# Fitting a nanobody to a 2OG-Fe(II) oxygenase

How can one binder satisfy a surface that is both charged and greasy? This site, on a 2OG-Fe(II) oxygenase superfamily protein from Pricia antarctica, sets an aspartate-rich loop beside aromatic and aliphatic side chains. A binder must cover the nonpolar parts while replacing the hydrogen bonds that buried polar groups would otherwise make with water.

Target: MEIVPSGERGTNTFYDRENDYLDIHRDIDKCDLTLITCLYSALPPNSANGLLYLYLERQNEDLSSIYADRFWGYRTIALKPGQSILLQGGLVPNGINPMQANHRRIISALCYKRIS

Starting nanobody: EVQLVESGGGLVQPGGSLRLSCAASGRTDSDFSEAWFRQAPGQEREFVAGINLFFGYTLYADSVRGRFTNSRDNSKNTLYLQMNSLRAEDTAVYYCAALSRPGRRFRTDPDEFDYWGQGTLVTVSS

Every structure here, and every gain, loss or lack of change, was computed rather than measured. Numbering runs sequentially along each chain, without an antibody scheme, and all swaps were in the nanobody.

Initially, the nanobody's CDR3 loop ran along the target's Asp20 to His25, while CDR1 and CDR2 offered phenylalanines to the nonpolar surface. Each candidate was built on and compared with the working design, the best one up to that point.

## 1. L53N+P102F+R105A

With L53N+P102F+R105A, predicted affinity fell sharply, and no reliable pose emerged. In CDR3, Arg105 had formed a salt bridge with the target's Asp20, and Pro102 had rested against its His25. CDR2's Leu53 had only grazed the target. Alanine cannot pair charges and phenylalanine is much bulkier than proline, so either CDR3 swap may have mattered.

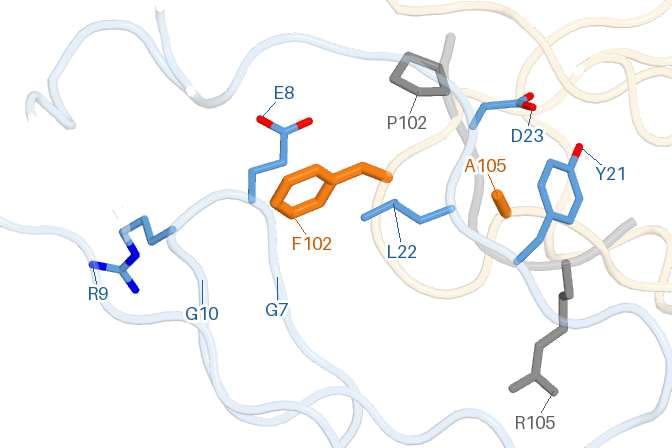
R105A and P102F near target residues including Tyr21, Leu22 and Asp23, with old side chains gray, new ones orange and the target's residues blue. These views use one predicted model apiece and draw its polar contacts as dashes; the discussion ignores those that don't recur across predictions.

## 2. Y57T+F106E

The predicted effect of Y57T+F106E was positive. In CDR2, Thr57 kept tyrosine's contact with the target's Asn19 and added its Pro98. In CDR3, Phe106 had hardly reached the target's Tyr21, whereas glutamate hydrogen-bonded to it. Elsewhere, the nanobody's Phe32 gained packing on the target's Leu63, while Arg104 lost a hydrogen bond to Thr13.

A compact side chain and a new hydrogen-bond acceptor may both have suited these spots, but their contributions were not separated. Both entered the working design.

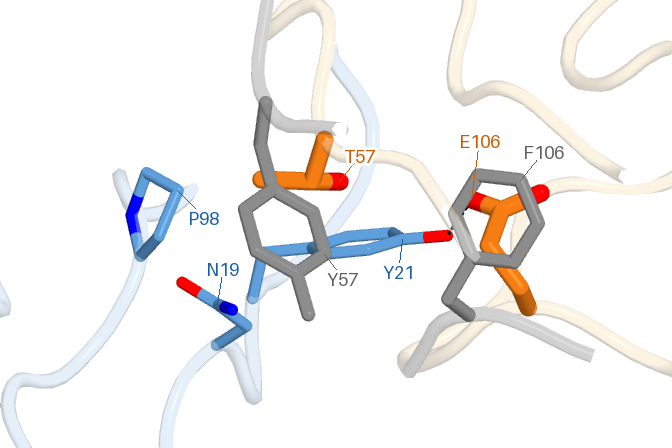
Y57T and F106E with the target's Asn19, Tyr21 and Pro98.

## 3. D29H+D31R+E34M

Predicted affinity rose with the CDR1 swaps D29H+D31R+E34M. Asp29 had hydrogen-bonded to the target's Ser64 but sat near its Asp62, another negative charge. His29 simply packed against Ser64. Position 31 still only brushed the target's Tyr67, and position 34 made no lasting contact either way.

Relief of repulsion is a plausible explanation, although no swap was tested alone and the framework's Arg72 now approached the target's like-charged Arg70. All three were carried forward.

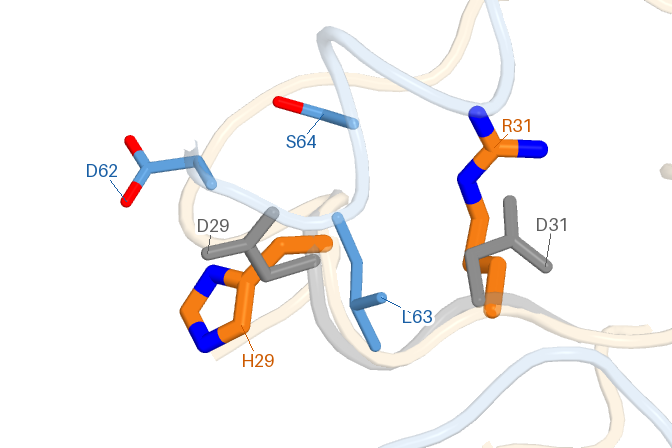
D29H and D31R with the target's Asp62, Leu63 and Ser64.

## 4. H29S+R104P+R105N

H29S+R104P+R105N was predicted to be very damaging and left the pose uncertain. His29 had touched the target's Ser64, Arg104 had bonded backbone to backbone with its Tyr21, and Arg105 had paired with its Asp16 and Asp20. Proline lacks a backbone NH and asparagine lacks a charge, so CDR3 may have lost both kinds of attachment.

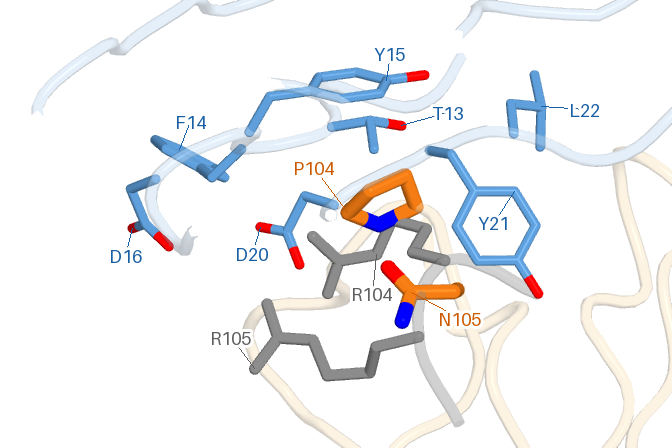
R104P and R105N near the target's Thr13, Asp16, Asp20 and Tyr21.

## 5. S33T

The lone CDR1 swap S33T was expected to help. Serine had scarcely met the target's Tyr21, but threonine hydrogen-bonded to both Tyr21 and Asp23, with a backbone bond to Asp23 as well. Both residues carry a hydroxyl, so threonine's extra methyl may have held it in a more useful orientation.

The nanobody's other contacts shifted too. Phe54 gained the target's Ile66 but lost a backbone hydrogen bond to Arg70, and Phe32 left Asp23 and His25. Framework residues Asp73 and Asn74 made backbone hydrogen bonds with Tyr67 and Arg70, respectively. Thr33 joined the working design.

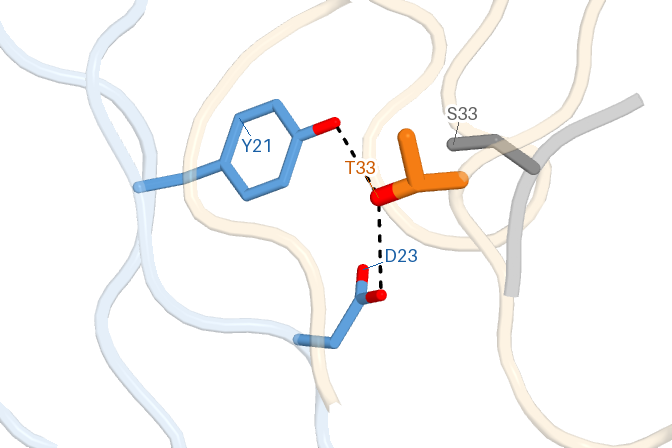
S33T with the target's Tyr21 and Asp23.

## 6. F32Y+F54S+G103L

For F32Y+F54S+G103L, the predicted effect was strongly negative, with no dependable pose. Phe32 had covered the target's Ile24, Leu63 and Tyr67, and Phe54 its Ile24, Tyr55, Ile66, Tyr67 and Arg70. Serine could hardly fill that space. Leucine may also have crowded the spot where Gly103's backbone had bonded to the target's Asp23.

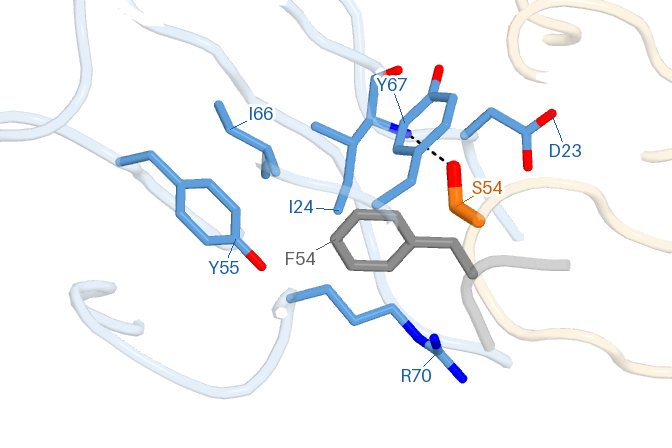
F54S near the target's Ile24, Tyr55, Ile66, Tyr67 and Arg70.

## 7. R104P+R105G

R104P+R105G was expected to hurt badly, and the nanobody could not be placed with confidence. Both arginines had made backbone hydrogen bonds with the target's Tyr21, and Arg105 had bridged to its Asp20. A rigid proline beside a flexible, uncharged glycine probably could not preserve that arrangement.

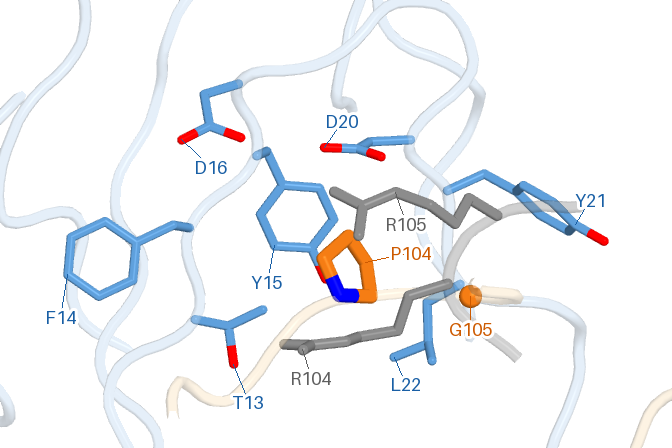
R104P and R105G near the target's Thr13, Asp20, Tyr21 and Leu22.

## 8. F54Y+P102K+G103N

Predicted affinity dropped steeply with F54Y+P102K+G103N, which yielded no trustworthy pose. Tyrosine added a hydroxyl where Phe54 had occupied largely nonpolar surroundings. The other swaps replaced the proline and glycine lying against the target's His25 and Asp23. These residues have unusual backbone preferences, so the loop may have changed shape.

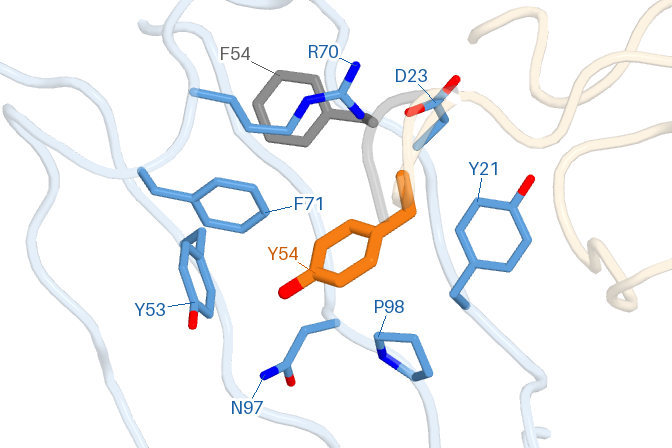
F54Y near target residues including Tyr21, Asp23, Arg70 and Phe71.

## 9. G103V+R104A+R105K

G103V+R104A+R105K was predicted to be highly harmful, and its pose was unresolved. Lysine retained the charge that Arg105 had offered the target's Asp20, but that was not enough in this combination. Valine may have obstructed the backbone's approach to the target's Asp23, while alanine removed the long side chain that had lain on its Thr13.

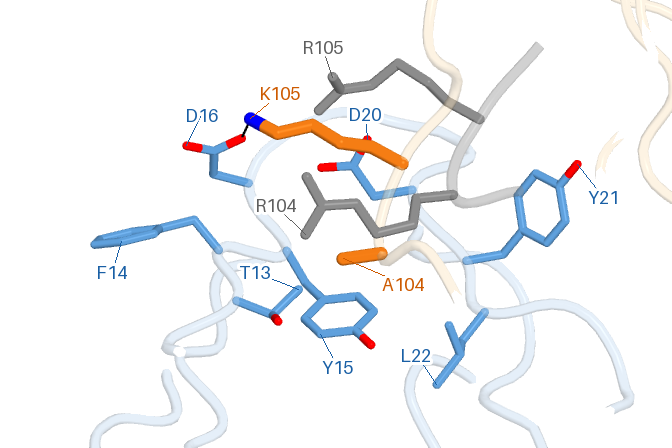
R105K and R104A near the target's Thr13, Asp16, Asp20 and Tyr21.

## 10. L53Y

The predicted effect of L53Y was negative. Tyrosine packed on the target's Tyr67, which leucine had only skimmed. However, the nanobody's Asn52 lost its hydrogen bond to the target's Tyr21, Asn74 lost its backbone bond to Arg70, and Ser75 left Ala68. The larger ring may have bought its contact by displacing more useful ones, despite some added CDR1 packing.

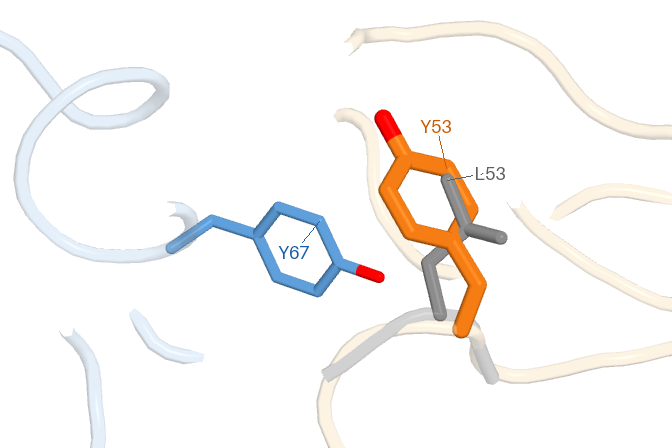
L53Y with the target's Tyr67.

## 11. N52D+F55N

A large fall in predicted affinity followed N52D+F55N, and no convincing pose remained. Asn52 had hydrogen-bonded to the target's Tyr21 and Asp23, so aspartate would trade a donor for a negative charge beside a carboxylate. Phe55 had spanned the target's Tyr21, Ile24, Ile96, Asn97 and Pro98, a broad surface for a small amide. Either mismatch could have contributed.

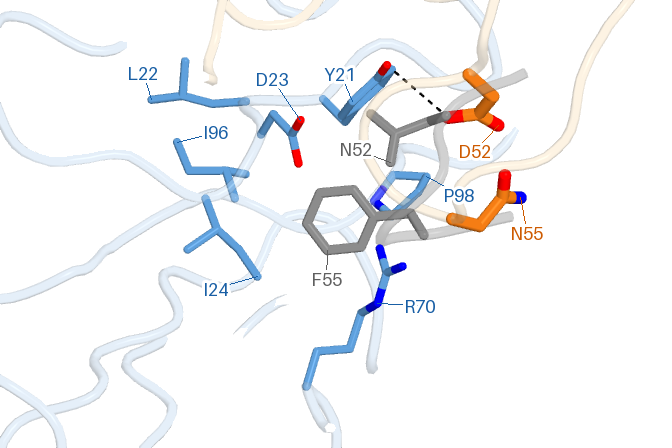
F55N and N52D near the target's Tyr21, Asp23, Ile24, Ile96 and Pro98.

## 12. F32Y+N52K+R104P

F32Y+N52K+R104P was expected to hurt severely and gave no credible pose. Although lysine could attract the target's Asp23, it was perhaps too long for Asn52's hydrogen-bonding niche. The candidate also altered Phe32's nonpolar ring and put proline where Arg104 had paired with the target's backbone, so the cause stayed ambiguous.

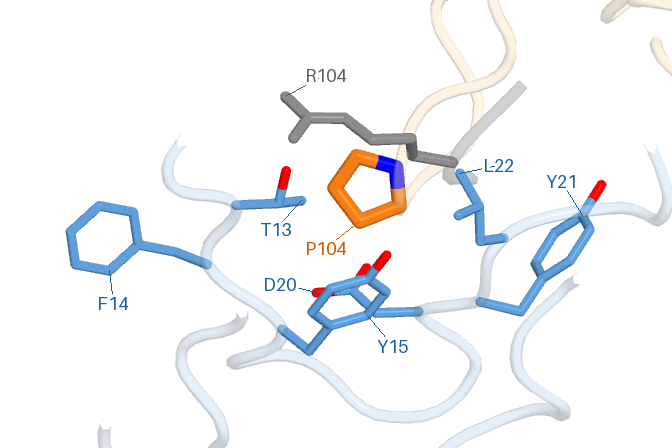
R104P near the target's Thr13, Asp20, Tyr21 and Leu22.

## 13. S30N+F32K+F55M

With S30N+F32K+F55M, the predicted effect was heavily negative, and the pose moved. Asn30 engaged the target more than serine had, touching its His25 and Leu63 and bonding to its Arg26 backbone. But Lys32 kept none of phenylalanine's steady contacts, and Met55 retained only the target's Pro98 while picking up Phe71. The nanobody's Thr33 and Asn52 both lost hydrogen bonds to the target's Tyr21, suggesting that the rings had helped position their polar neighbors.

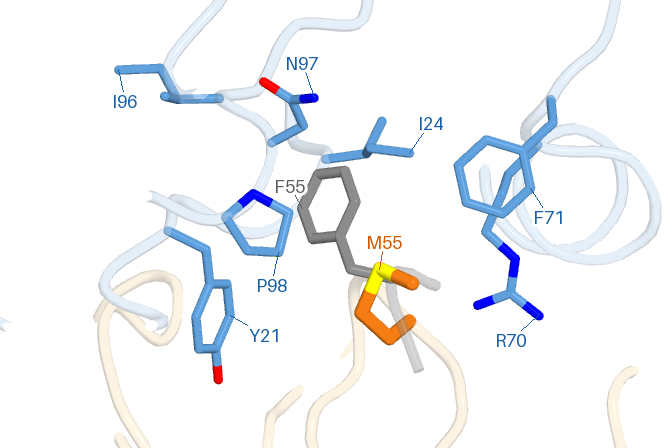
F55M near the target's Tyr21, Ile24, Phe71, Ile96 and Pro98.

## 14. F54W

On its own, F54W was predicted to be very harmful. Tryptophan touched the same target residues as phenylalanine and even added a backbone hydrogen bond to the target's Arg70. The contacts did not explain the loss, though the larger ring may have fitted less comfortably.

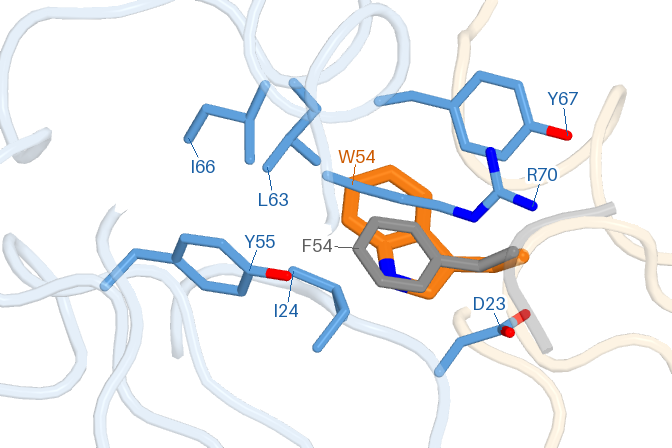
F54W with the target's Ile24, Tyr55, Ile66, Tyr67 and Arg70.

## 15. S30T+F32M+R105L

Predicted affinity fell far with S30T+F32M+R105L, and the pose could not be trusted. Ser30 had been peripheral. More plausibly, methionine was a poor substitute for Phe32's flat ring against the target's Leu63 and Tyr67, or leucine suffered from being unable to pair with its Asp20.

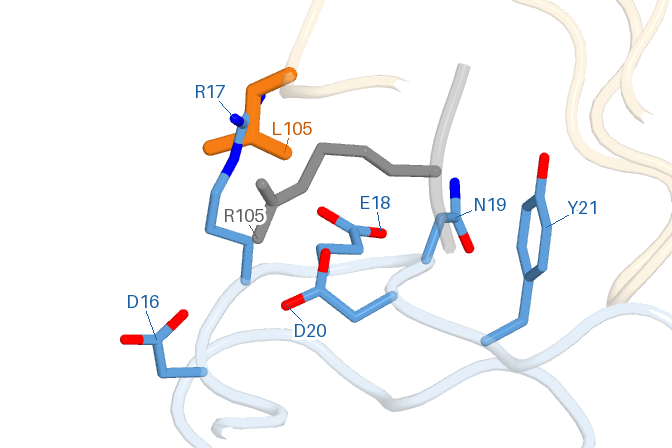
R105L, laid onto the earlier design's pose, near the target's Asp16, Arg17, Asp20 and Tyr21.

## 16. F32Y+R104P+R105G

F32Y+R104P+R105G was predicted to be deeply damaging, with no settled pose. It repeated candidate 7's changes to the arginines along the target's Asp20 and Tyr21. That pair had already produced a large predicted loss, so little could be learned about adding a hydroxyl to Phe32.

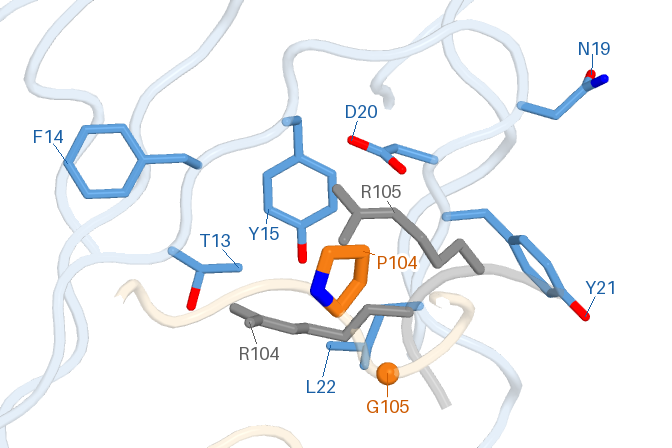
R104P and R105G near the target's Thr13, Asn19, Asp20 and Tyr21.

## What this target wants from a binder

Candidate 5 was the best overall, carrying D29H+D31R+S33T+E34M+Y57T+F106E. Its predicted affinity was far above the starting design's, and its interface was modelled with confidence.

Final nanobody: EVQLVESGGGLVQPGGSLRLSCAASGRTHSRFTMAWFRQAPGQEREFVAGINLFFGTTLYADSVRGRFTNSRDNSKNTLYLQMNSLRAEDTAVYYCAALSRPGRRERTDPDEFDYWGQGTLVTVSS

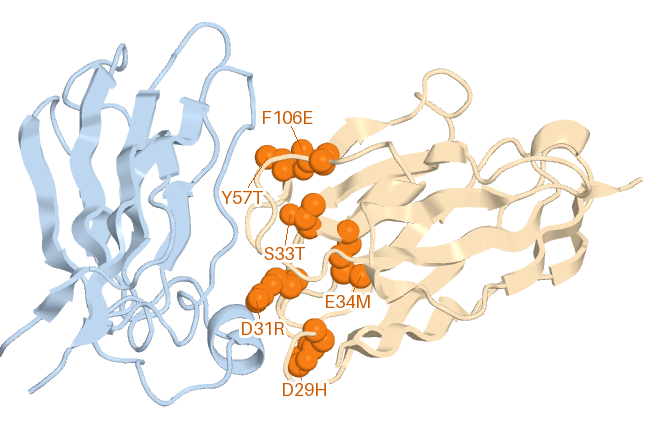
The whole final complex, with the target pale blue, the nanobody pale orange and side chains that differ from the start as orange spheres.

The predictions favor phenylalanines at nanobody positions 32, 54 and 55, around the target's Ile24, with small, neutral hydrogen-bonding side chains, Thr33 and Asn52, facing its Tyr21 and Asp23. They favor keeping Pro102, Gly103, Arg104 and Arg105, which lay the CDR3 backbone along the target's loop and supply a positive charge for its Asp20. More tentatively, they favor a compact residue at nanobody position 57 and no acid at 29.

Single swaps gave the clearest evidence, supporting threonine at 33 and arguing against tyrosine at 53 and tryptophan at 54. Grouped swaps suggest, less specifically, that a binder should avoid polar replacements for the phenylalanines, a side chain at 103, proline at 104 and loss of charge at 105.